# Fitting an antibody to the mixed surface of a MarR regulator

How can a binder grip a surface where charges, polar amides and greasy side chains sit side by side? This site on a MarR family transcriptional regulator from Halorubrum offers aromatic rings to cover, but burying their polar neighbours is costly unless new partners replace the displaced water.

Target: MDRINKTDFKILEALADGERNIAANIALEIDANRGYINNRFSYLLSRDLVQRVGPKERSGLYQITEKGEVAVEHKQKYINDTVDNFESFVEDRLSEQTDSG

Starting antibody Fv: VH: QVQLQESGPGLVKPSETLSLTCTVSGGSVSNDNSLWGWIRQPPGKGLEWIGSIFADGKAYYNPSLKSRVTISVDTSKNQFSLKMNSMTAADTAVYYCARVDYSSLDSGPGGPLGPFQYWGQGTLVTVSS VL: QSALTQPPSVSGAPGQRVAISCTGSSANISNWYDVHWYQQLPRTAPKLLIYGNNRRPSGVPDRFSGSQSGTSASLVITGLQPEDEADYFCQSEGDDDDEAVFGTGTKVTVL

In silico complex, binder last:
């Protein structure tokens, strides 16, 4: 599954400062329904665009991943459909960054 | 299983207000993962989305109808409702209530305003002088 | 406001393949927006057939499939059967995620 919808990008952008946050706060910030946002967080987790953080599995805190940050950085390529496979593009960019470290 | 049932008058005079109610059974209208919608279909024609509402009161409306439509939720009766002012003959249609249930979908892509997985049977509303 | 464009009708013999197009604009069919499909049998309510461009709900046969490319979506029915005679509607969302937009509808006739 390789699609990222408009709400997904709004979530990622709201997390782009790197701060931890909960889904309810993000829903309020972007003026969206909490149930829908919880569904989108499940999707973003499955794509490794966000991650759970904190010492307990039910802490409910999320943070953007490096993959998520790369996706946001190249949002316009996704919107304009200028790459053949956006997820592969993002993975390649991420691999280049980690290889140089 | 969640079931939806429309109720209200089948006949409305021109310029009057339509009021319809959708009764939810087998589940709660207050469900956090649900969007509740109204869709209509003129006889022999296609589907037209009227509007949708979350239980917290956040509502979305078809821009063509927005000035005369209000959707509301009554959690005590487990219902949501449609009010449409200034009815004309062009508003004659079968009116459906419907539900989007985010918890029954895969975690794949989707927007907040679909898909509608559950539909009422529909009720015909005729606008006639 | 503007409906998605579908052919008014398509037909096929039993066992054949039919395809239904659903055409919009970048404001309602694109990488941003999913397309859903509904089947409406005569005198009944619509039933969800395909969601998220290409996903089948439980109970929908695999002879129904969907796809999306550019500003168009397609529903394909293979192995056409008499019970597939119905109206089919696509649905997407409008710009800013604040509209649900249906297609004009396609009647499928089984010859």
């Amino acid at each position: 599954m390789d699609r990222i919808n408009k709400t997904d990008f709004k979530i990622l952008e709201a997390l782009a400062d790197g701060e931890r946050n909960i889904a309810a706060n993000i829903a309020l910030e972007i003026d969206a329904n909490r149930g829908y946002i919880n569904n989108r967080f499940s999707y973003l987790l499955s794509r490794d665009l966000v991650q759970r953080v904190g010492p307990k599995e039910r802490s409910g805190l999320y943070q953007i991943t490096e993959k998520g940050e790369v996706a946001v950085e190249h949002k316009q390529k996704y919107i304009n459909d200028t790459v053949d496979n956006f997820e592969s593009f993002v993975e390649d960019r991420l691999s280049e960054q980690t290889d140089s470290g | 299983q969640v079931q939806l049932q429309e109720s209200g008058p089948g006949l409305v005079k021109p310029s009057e207000t339509l009021s319809l109610t959708c009764t939810v059974s087998g589940g709660s209208v207050s469900n956090d993962n649900s969007l509740w919608g109204w869709i209509r279909q003129p006889p022999g024609k296609g589907l037209e989305w009227i509007g949708s509402i979350f239980a917290d009161g956040k509502a979305y409306y078809n821009p063509s109808l927005k000035s005369r439509v209000t959707i509301s939720v009554d959690t005590s009766k487990n219902q949501f409702s449609l009010k449409m002012n200034s009815m004309t003959a062009a508003d004659t249609a079968v009116y459906y209530c419907a539900r989007v249930d985010y918890s029954s979908l895969d975690s794949g892509p989707g927007g907040p305003l679909g898909p509608f997985q559950y539909w009422g049977q529909g009720t015909l509303v005729t606008v006639s002088s | 406001q503007s409906a998605l464009t579908q052919p008014p009708s398509v037909s096929g013999a039993p066992g054949q393949r039919v395809a239904i197009s659903c055409t919009g604009s970048s404001a309602n069919i694109s990488n941003w927006y999913d397309v859903h499909w509904y089947q409406q049998l005569p005198r009944t309510a619509p039933k969800l057939l395909i969601y998220g461009n290409n996903r089948r709900p439980s109970g929908v046969p695999d002879r129904f499939s969907g796809s999306q490319s550019g500003t168009s979506a397609s529903l394909v029915i293979t192995g056409l059967q008499p019970e597939d005679e119905a109206d089919y509607f696509c649905q997407s969302e409008g710009d800013d995620d604040d509209e649900a937009v249906f297609g004009t509808g396609t009647k499928v006739t089984v010859l």

Numbering runs sequentially along each chain. Binder residues are marked VH or VL, and unmarked residues belong to the target. All structures and binding outcomes here are computed, with no experiment behind them. Each candidate is built on the best design so far, called the reference, and its substitutions are kept only if it replaces that reference.

## The VL loops

What happens with VL W32F, where the tryptophan rests against N5, K6, F9, K75 and I79?

Prediction: The model finds binding about as likely as before. Phenylalanine keeps most of these neighbours, exchanging K75 for Y78, so a single ring seems sufficient to cover the patch.

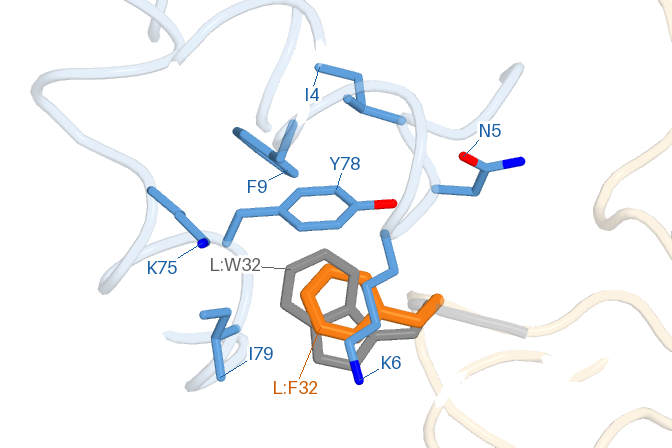
VL W32F near target F9, K75, Y78 and I79, with the old side chain gray, the new one orange and target residues blue. Dashes in these pictures mark polar contacts in a single prediction; some don't hold up in repeat predictions, and the text doesn't count them.

How does VL W32F/R55K/D96N with VH S34Y fare? Besides the tryptophan, only VL D96 has a steady contact, a salt bridge to K6.

Prediction: The modelled chance of binding hardly moves. VL K55 pairs with D2, while neutral VL N96 gives up the bridge to K6 and VH G108 loses its hydrogen bond to R40. VH Y34 finds no partner. Gains and losses may cancel.

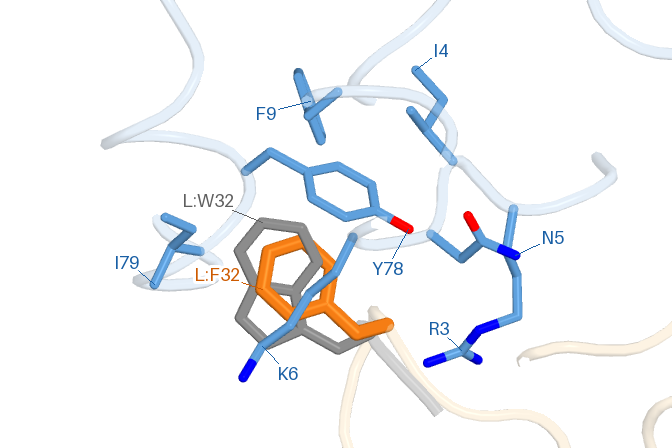
VL W32F among target N5, K6, F9, Y78 and I79.

What about VL R55L, at an arginine with no lasting target contact?

Prediction: Binding is no more or less likely, by the model. Leucine also stays out of contact, which probably explains why removing the charge matters little.

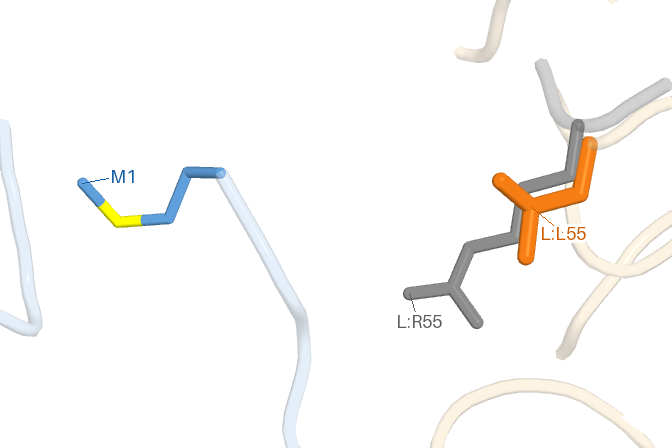
VL R55L, shown with target M1.

## The VH loops facing N33 and Y36

What follows from VH Y102G, which removes a CDR-H3 ring lying against Y36?

Prediction: This candidate is less likely to bind, by the model. Glycine only grazes N39, and contacts from VH S107 to Y43 and VL W32 to N5 disappear, although VH D56 gains a hydrogen bond to N33. The tyrosine plausibly both covers the target helix and steadies its own loop.

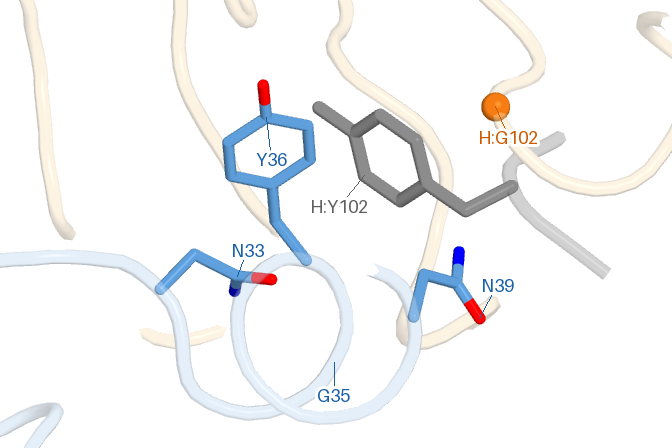
VH Y102G beside target G35, Y36 and N39.

What does VH F54W/D56N/Y102K/G111R do? VH F54 sits against N33 and VH Y102 against Y36, while VH D56 brushes N33 and VH G111 brushes N5 and Y36.

Prediction: The model makes binding far less likely and cannot place the antibody with confidence, so no new contacts can be read. Losing a ring and adding positive charges near a site bearing K6 and R40 could both hurt, but no single substitution can be blamed.

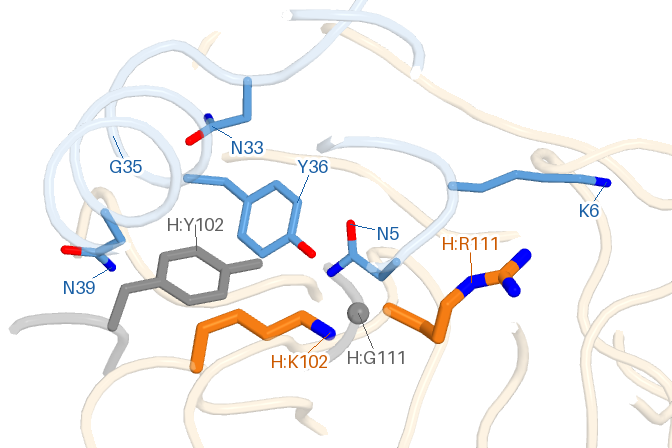
VH Y102K/G111R with target N5, K6, Y36 and N39.

## CDR-H1 and the VL contacts around R3

How does the interface respond to VH D32S with VL S30Y? The aspartate lightly touches N33 and G35, and the serine's backbone hydrogen-bonds to R3.

Prediction: The computed prospects of binding stay level. VH S32 remains peripheral, VL Y30 packs and hydrogen-bonds with D81, and nearby backbone groups take over R3. However, VL N31 loses some of its hold on Y78 and VL D96 its salt bridge, suggesting an even trade.

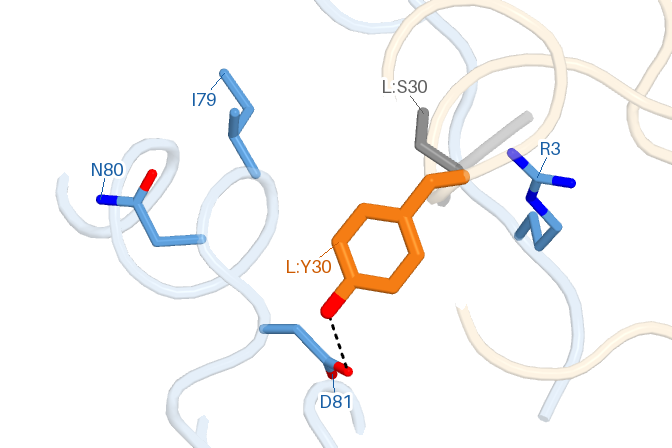
VL S30Y near target R3, I79 and D81.

What comes of VL N31Y/Y33T? The asparagine hydrogen-bonds to Y78 and D81 and lies against Y78, whereas the tyrosine just reaches K6.

Prediction: The model sees little difference in the likelihood of binding. VL Y31 covers Y78 and D81, and both new residues bond to R3 through their backbones. These and other added contacts may merely offset the asparagine's lost hydrogen bonds.

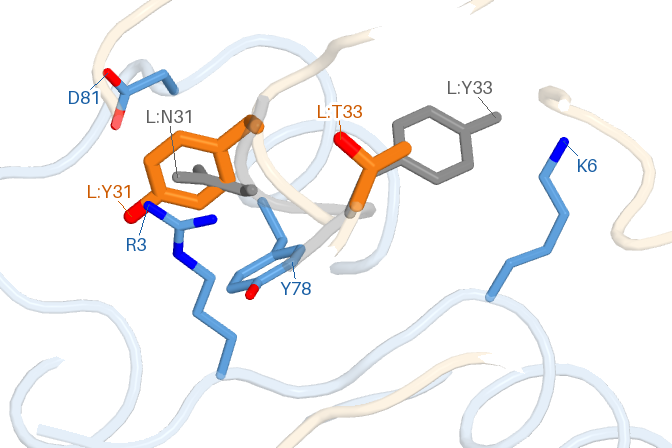
VL N31Y/Y33T with target R3, K6, Y78 and D81.

And VH N33L/G110V, where the asparagine skims G35 and the glycine's backbone bonds to N5 and Y36?

Prediction: By the model, this candidate is about as likely to bind as the reference. Leucine settles against G35, and valine preserves both hydrogen bonds, presumably because they need no particular side chain. The reference is still the starting design.

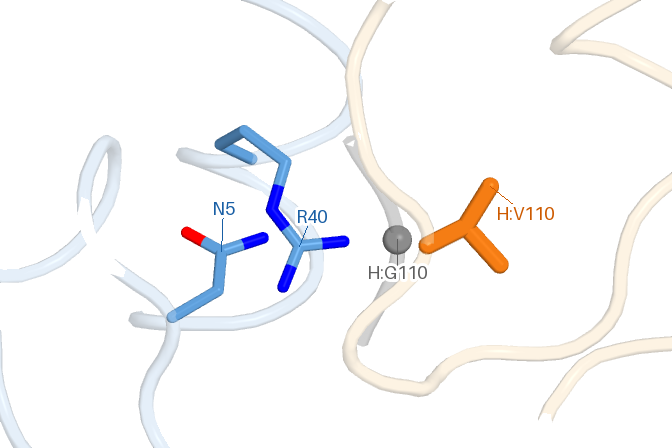
VH G110V near target N5 and R40.

What is the effect of VL W32F/N53V, pairing the substitution on the F9 and I79 patch with one at an asparagine that grazes R3?

Prediction: Binding becomes more likely, by the model, and this candidate is the new reference. Phenylalanine again reaches Y78, while valine hardly meets R3. VL Y33 now packs against N5, VL D95 gains a backbone bond to K6, and VH K58 bonds to the backbone of D31. Since VL W32F alone is neutral, the valine or the pairing seems responsible, perhaps by repositioning the loops.

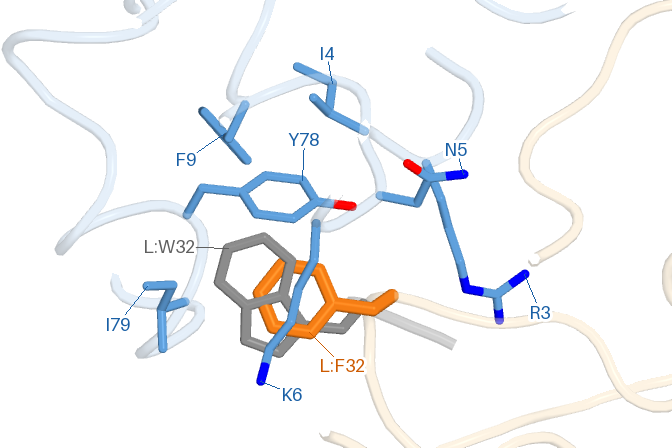
VL W32F with target N5, K6, F9, Y78 and I79.

## CDR-H3 and the neighbouring CDR-L1

What happens when VH G111Y puts a ring on a glycine that only brushes Y36?

Prediction: The modelled likelihood of binding falls sharply. Tyrosine makes just glancing contact with N5 and Y36, and backbone bonds from VH G110 to Y36 and VL D95 to K6 vanish. The loop probably needs glycine's small size or its freedom to bend here.

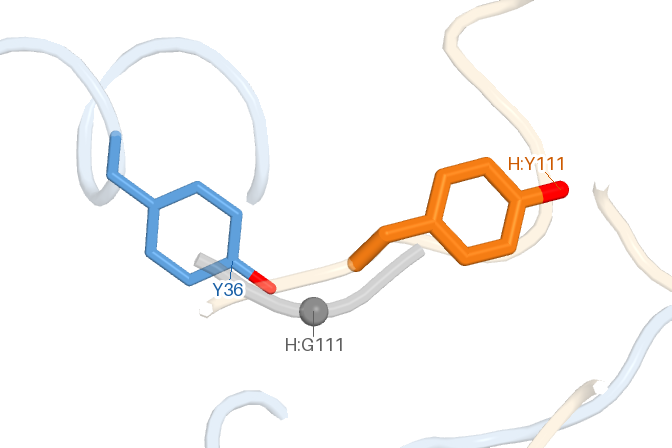
VH G111Y beside target Y36.

How does VL Y33F fare, taking the hydroxyl from a ring that rests on N5 and K6?

Prediction: The model leaves the odds of binding much the same. Phenylalanine only skims R3 and K6, while VL R55 picks up a salt bridge to D2. The hydroxyl appears dispensable in this setting.

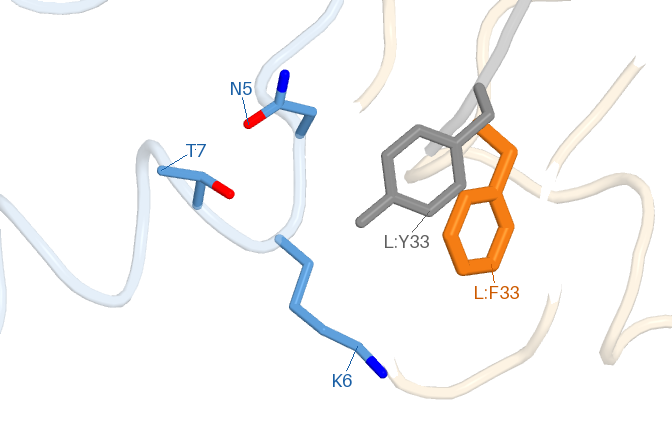
VL Y33F near target N5, K6 and T7.

What about VH P109S, at a proline lying against R3?

Prediction: Binding is about equally likely, by the model. Serine grazes R40, and the flanking glycines lose backbone bonds to R40 and N5, while VL N31 gains a hydrogen bond to D81. Proline's rigidity does not seem essential here.

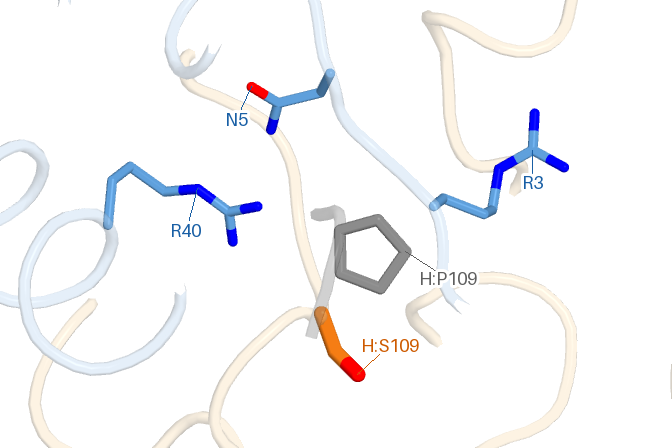
VH P109S with target R3, N5 and R40.

What does VH P112M change, where the proline packs against Y36?

Prediction: The model rates this candidate more likely to bind, and it becomes the reference. Methionine keeps the packing and adds a backbone hydrogen bond to Y36. Unlike proline, it has a backbone NH to donate and a flexible side chain to fit a ring. That may outweigh the hydrogen bonds lost at VH K58, VH G108 and VH G110.

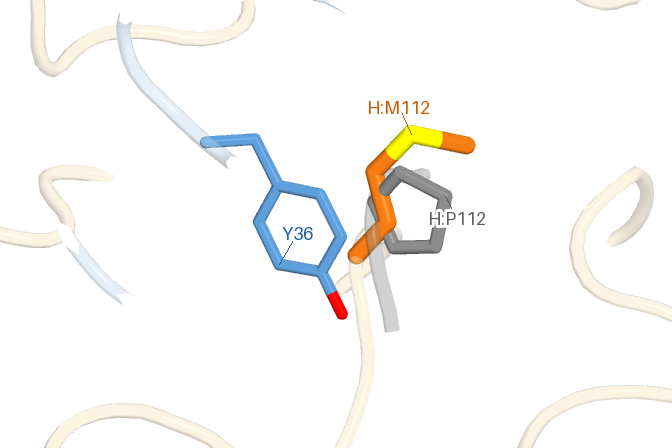
VH P112M beside target Y36.

How does VH G108L/P109Y with VL N31H/R55K turn out? VH G108 and VL R55 have no steady partners, VH P109 now skims R40, and VL N31 bonds to R3, Y78 and D81.

Prediction: The chance of binding rises, by the model, and all four substitutions enter the reference. VH L108 packs against N39 and Y43 and bonds to R40 through its backbone, and VH Y109 also covers Y43. VL H31 rests on Y78 and I79 and hydrogen-bonds to their backbones, while VL K55 touches nothing steadily. Better coverage of both patches is a reasonable explanation, though individual contributions cannot be separated.

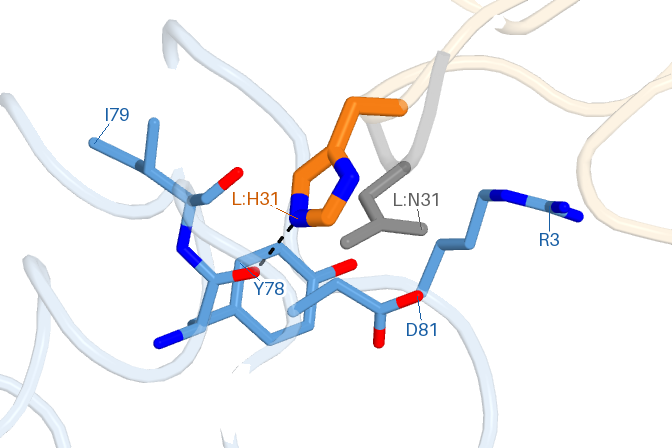
VL N31H with target R3, Y78, I79 and D81.

## The VH and VL faces together

What results from VH K58L/Y109G/G111F with VL Y33E? VH K58 forms a salt bridge with D31, VH Y109 covers Y43, VH G111 brushes N5 and Y36, and VL Y33 rests on N5.

Prediction: This candidate is far less likely to bind, by the model. Leucine exchanges the bridge for packing on A32 and N33, glycine leaves Y43, and glutamate lies against K6. VH F111 gains no firm contact. It is a suspect, given the effect of tyrosine there, but the other losses may contribute.

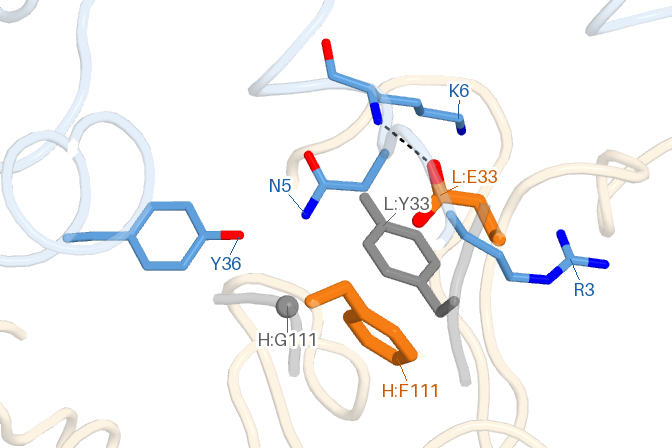
VL Y33E and VH G111F with target R3, N5, K6 and Y36.

How does VH Y109F with VL F32S compare? The tyrosine lies on Y43, and the phenylalanine spans N5, K6, F9, Y78 and I79.

Prediction: The model puts binding as less likely. VH F109 retains Y43 and adds D2, but serine makes only faint contacts, and the adjacent VL H31 and VL Y33 each lose an interaction. Uncovering the hydrophobic patch is the more probable cause, although neither substitution is tested alone.

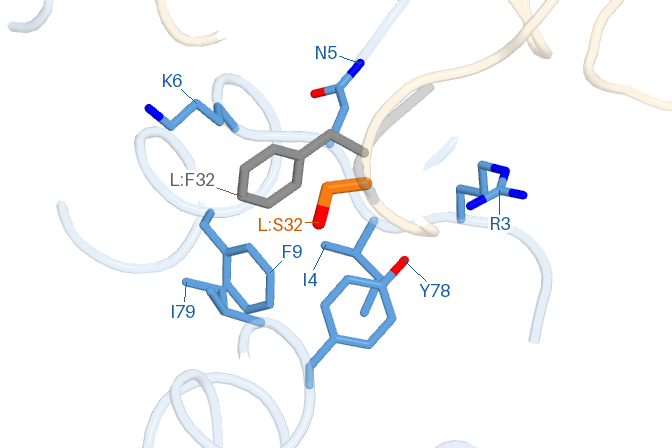
VL F32S among target N5, F9, Y78 and I79.

What about VH F54H with VL F32L, replacing one ring that rests on N33 and another that spans the patch around F9?

Prediction: Here too the modelled chance of binding drops. Histidine still lies against N33, whereas leucine keeps only Y78. This suggests that the patch needs a broad, flat ring as well as hydrophobicity, though histidine may share the cost.

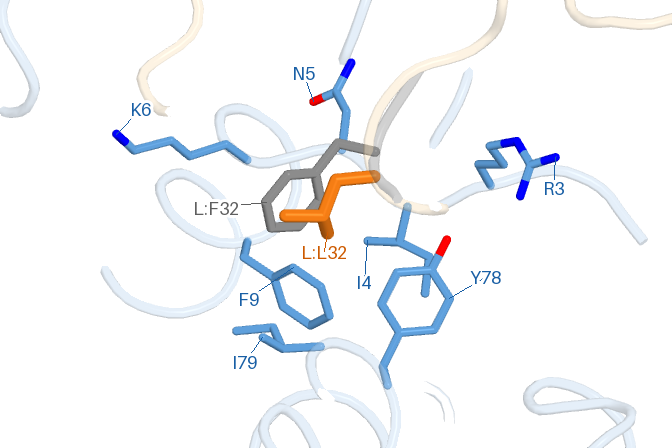
VL F32L among target K6, F9, Y78 and I79.

## What this target wants

The best design carries VH G108L/P109Y/P112M and VL N31H/W32F/N53V/R55K. By the model, it is far more likely to bind than the starting antibody, and its interface is predicted with confidence.

Final design: VH: QVQLQESGPGLVKPSETLSLTCTVSGGSVSNDNSLWGWIRQPPGKGLEWIGSIFADGKAYYNPSLKSRVTISVDTSKNQFSLKMNSMTAADTAVYYCARVDYSSLDSLYGGMLGPFQYWGQGTLVTVSS VL: QSALTQPPSVSGAPGQRVAISCTGSSANISHFYDVHWYQQLPRTAPKLLIYGVNKRPSGVPDRFSGSQSGTSASLVITGLQPEDEADYFCQSEGDDDDEAVFGTGTKVTVL

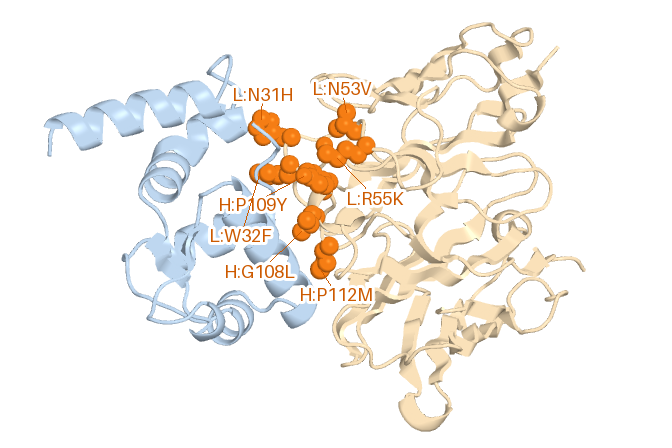
The whole final complex, with the target pale blue, the binder pale orange and side chains that differ from the start as orange spheres.

The predictions favor covering two aromatic regions. Along the helix bearing Y36 and Y43, they favor a ring at VH 102 and methionine at VH 112, which combines packing with a backbone hydrogen bond. Leucine at VH 108 and tyrosine at VH 109, supported only as part of a group, extend the cover to Y43.

Around F9, Y78 and I79, the predictions favor an aromatic residue at VL 32, with phenylalanine accompanied by valine at VL 53. Beside it, VL H31 supplies packing and hydrogen bonds to the target backbone. At the edges, the best design retains VH F54 against N33 and salt bridges from VH K58 to D31 and VL D34 to R3.

The computed outcomes argue against bulky side chains at VH 111, where glycine fares best, and against removing the rings at VH 102 or VL 32. Extra peripheral contacts, such as a salt bridge from VL 55 to D2, bring no clear predicted benefit.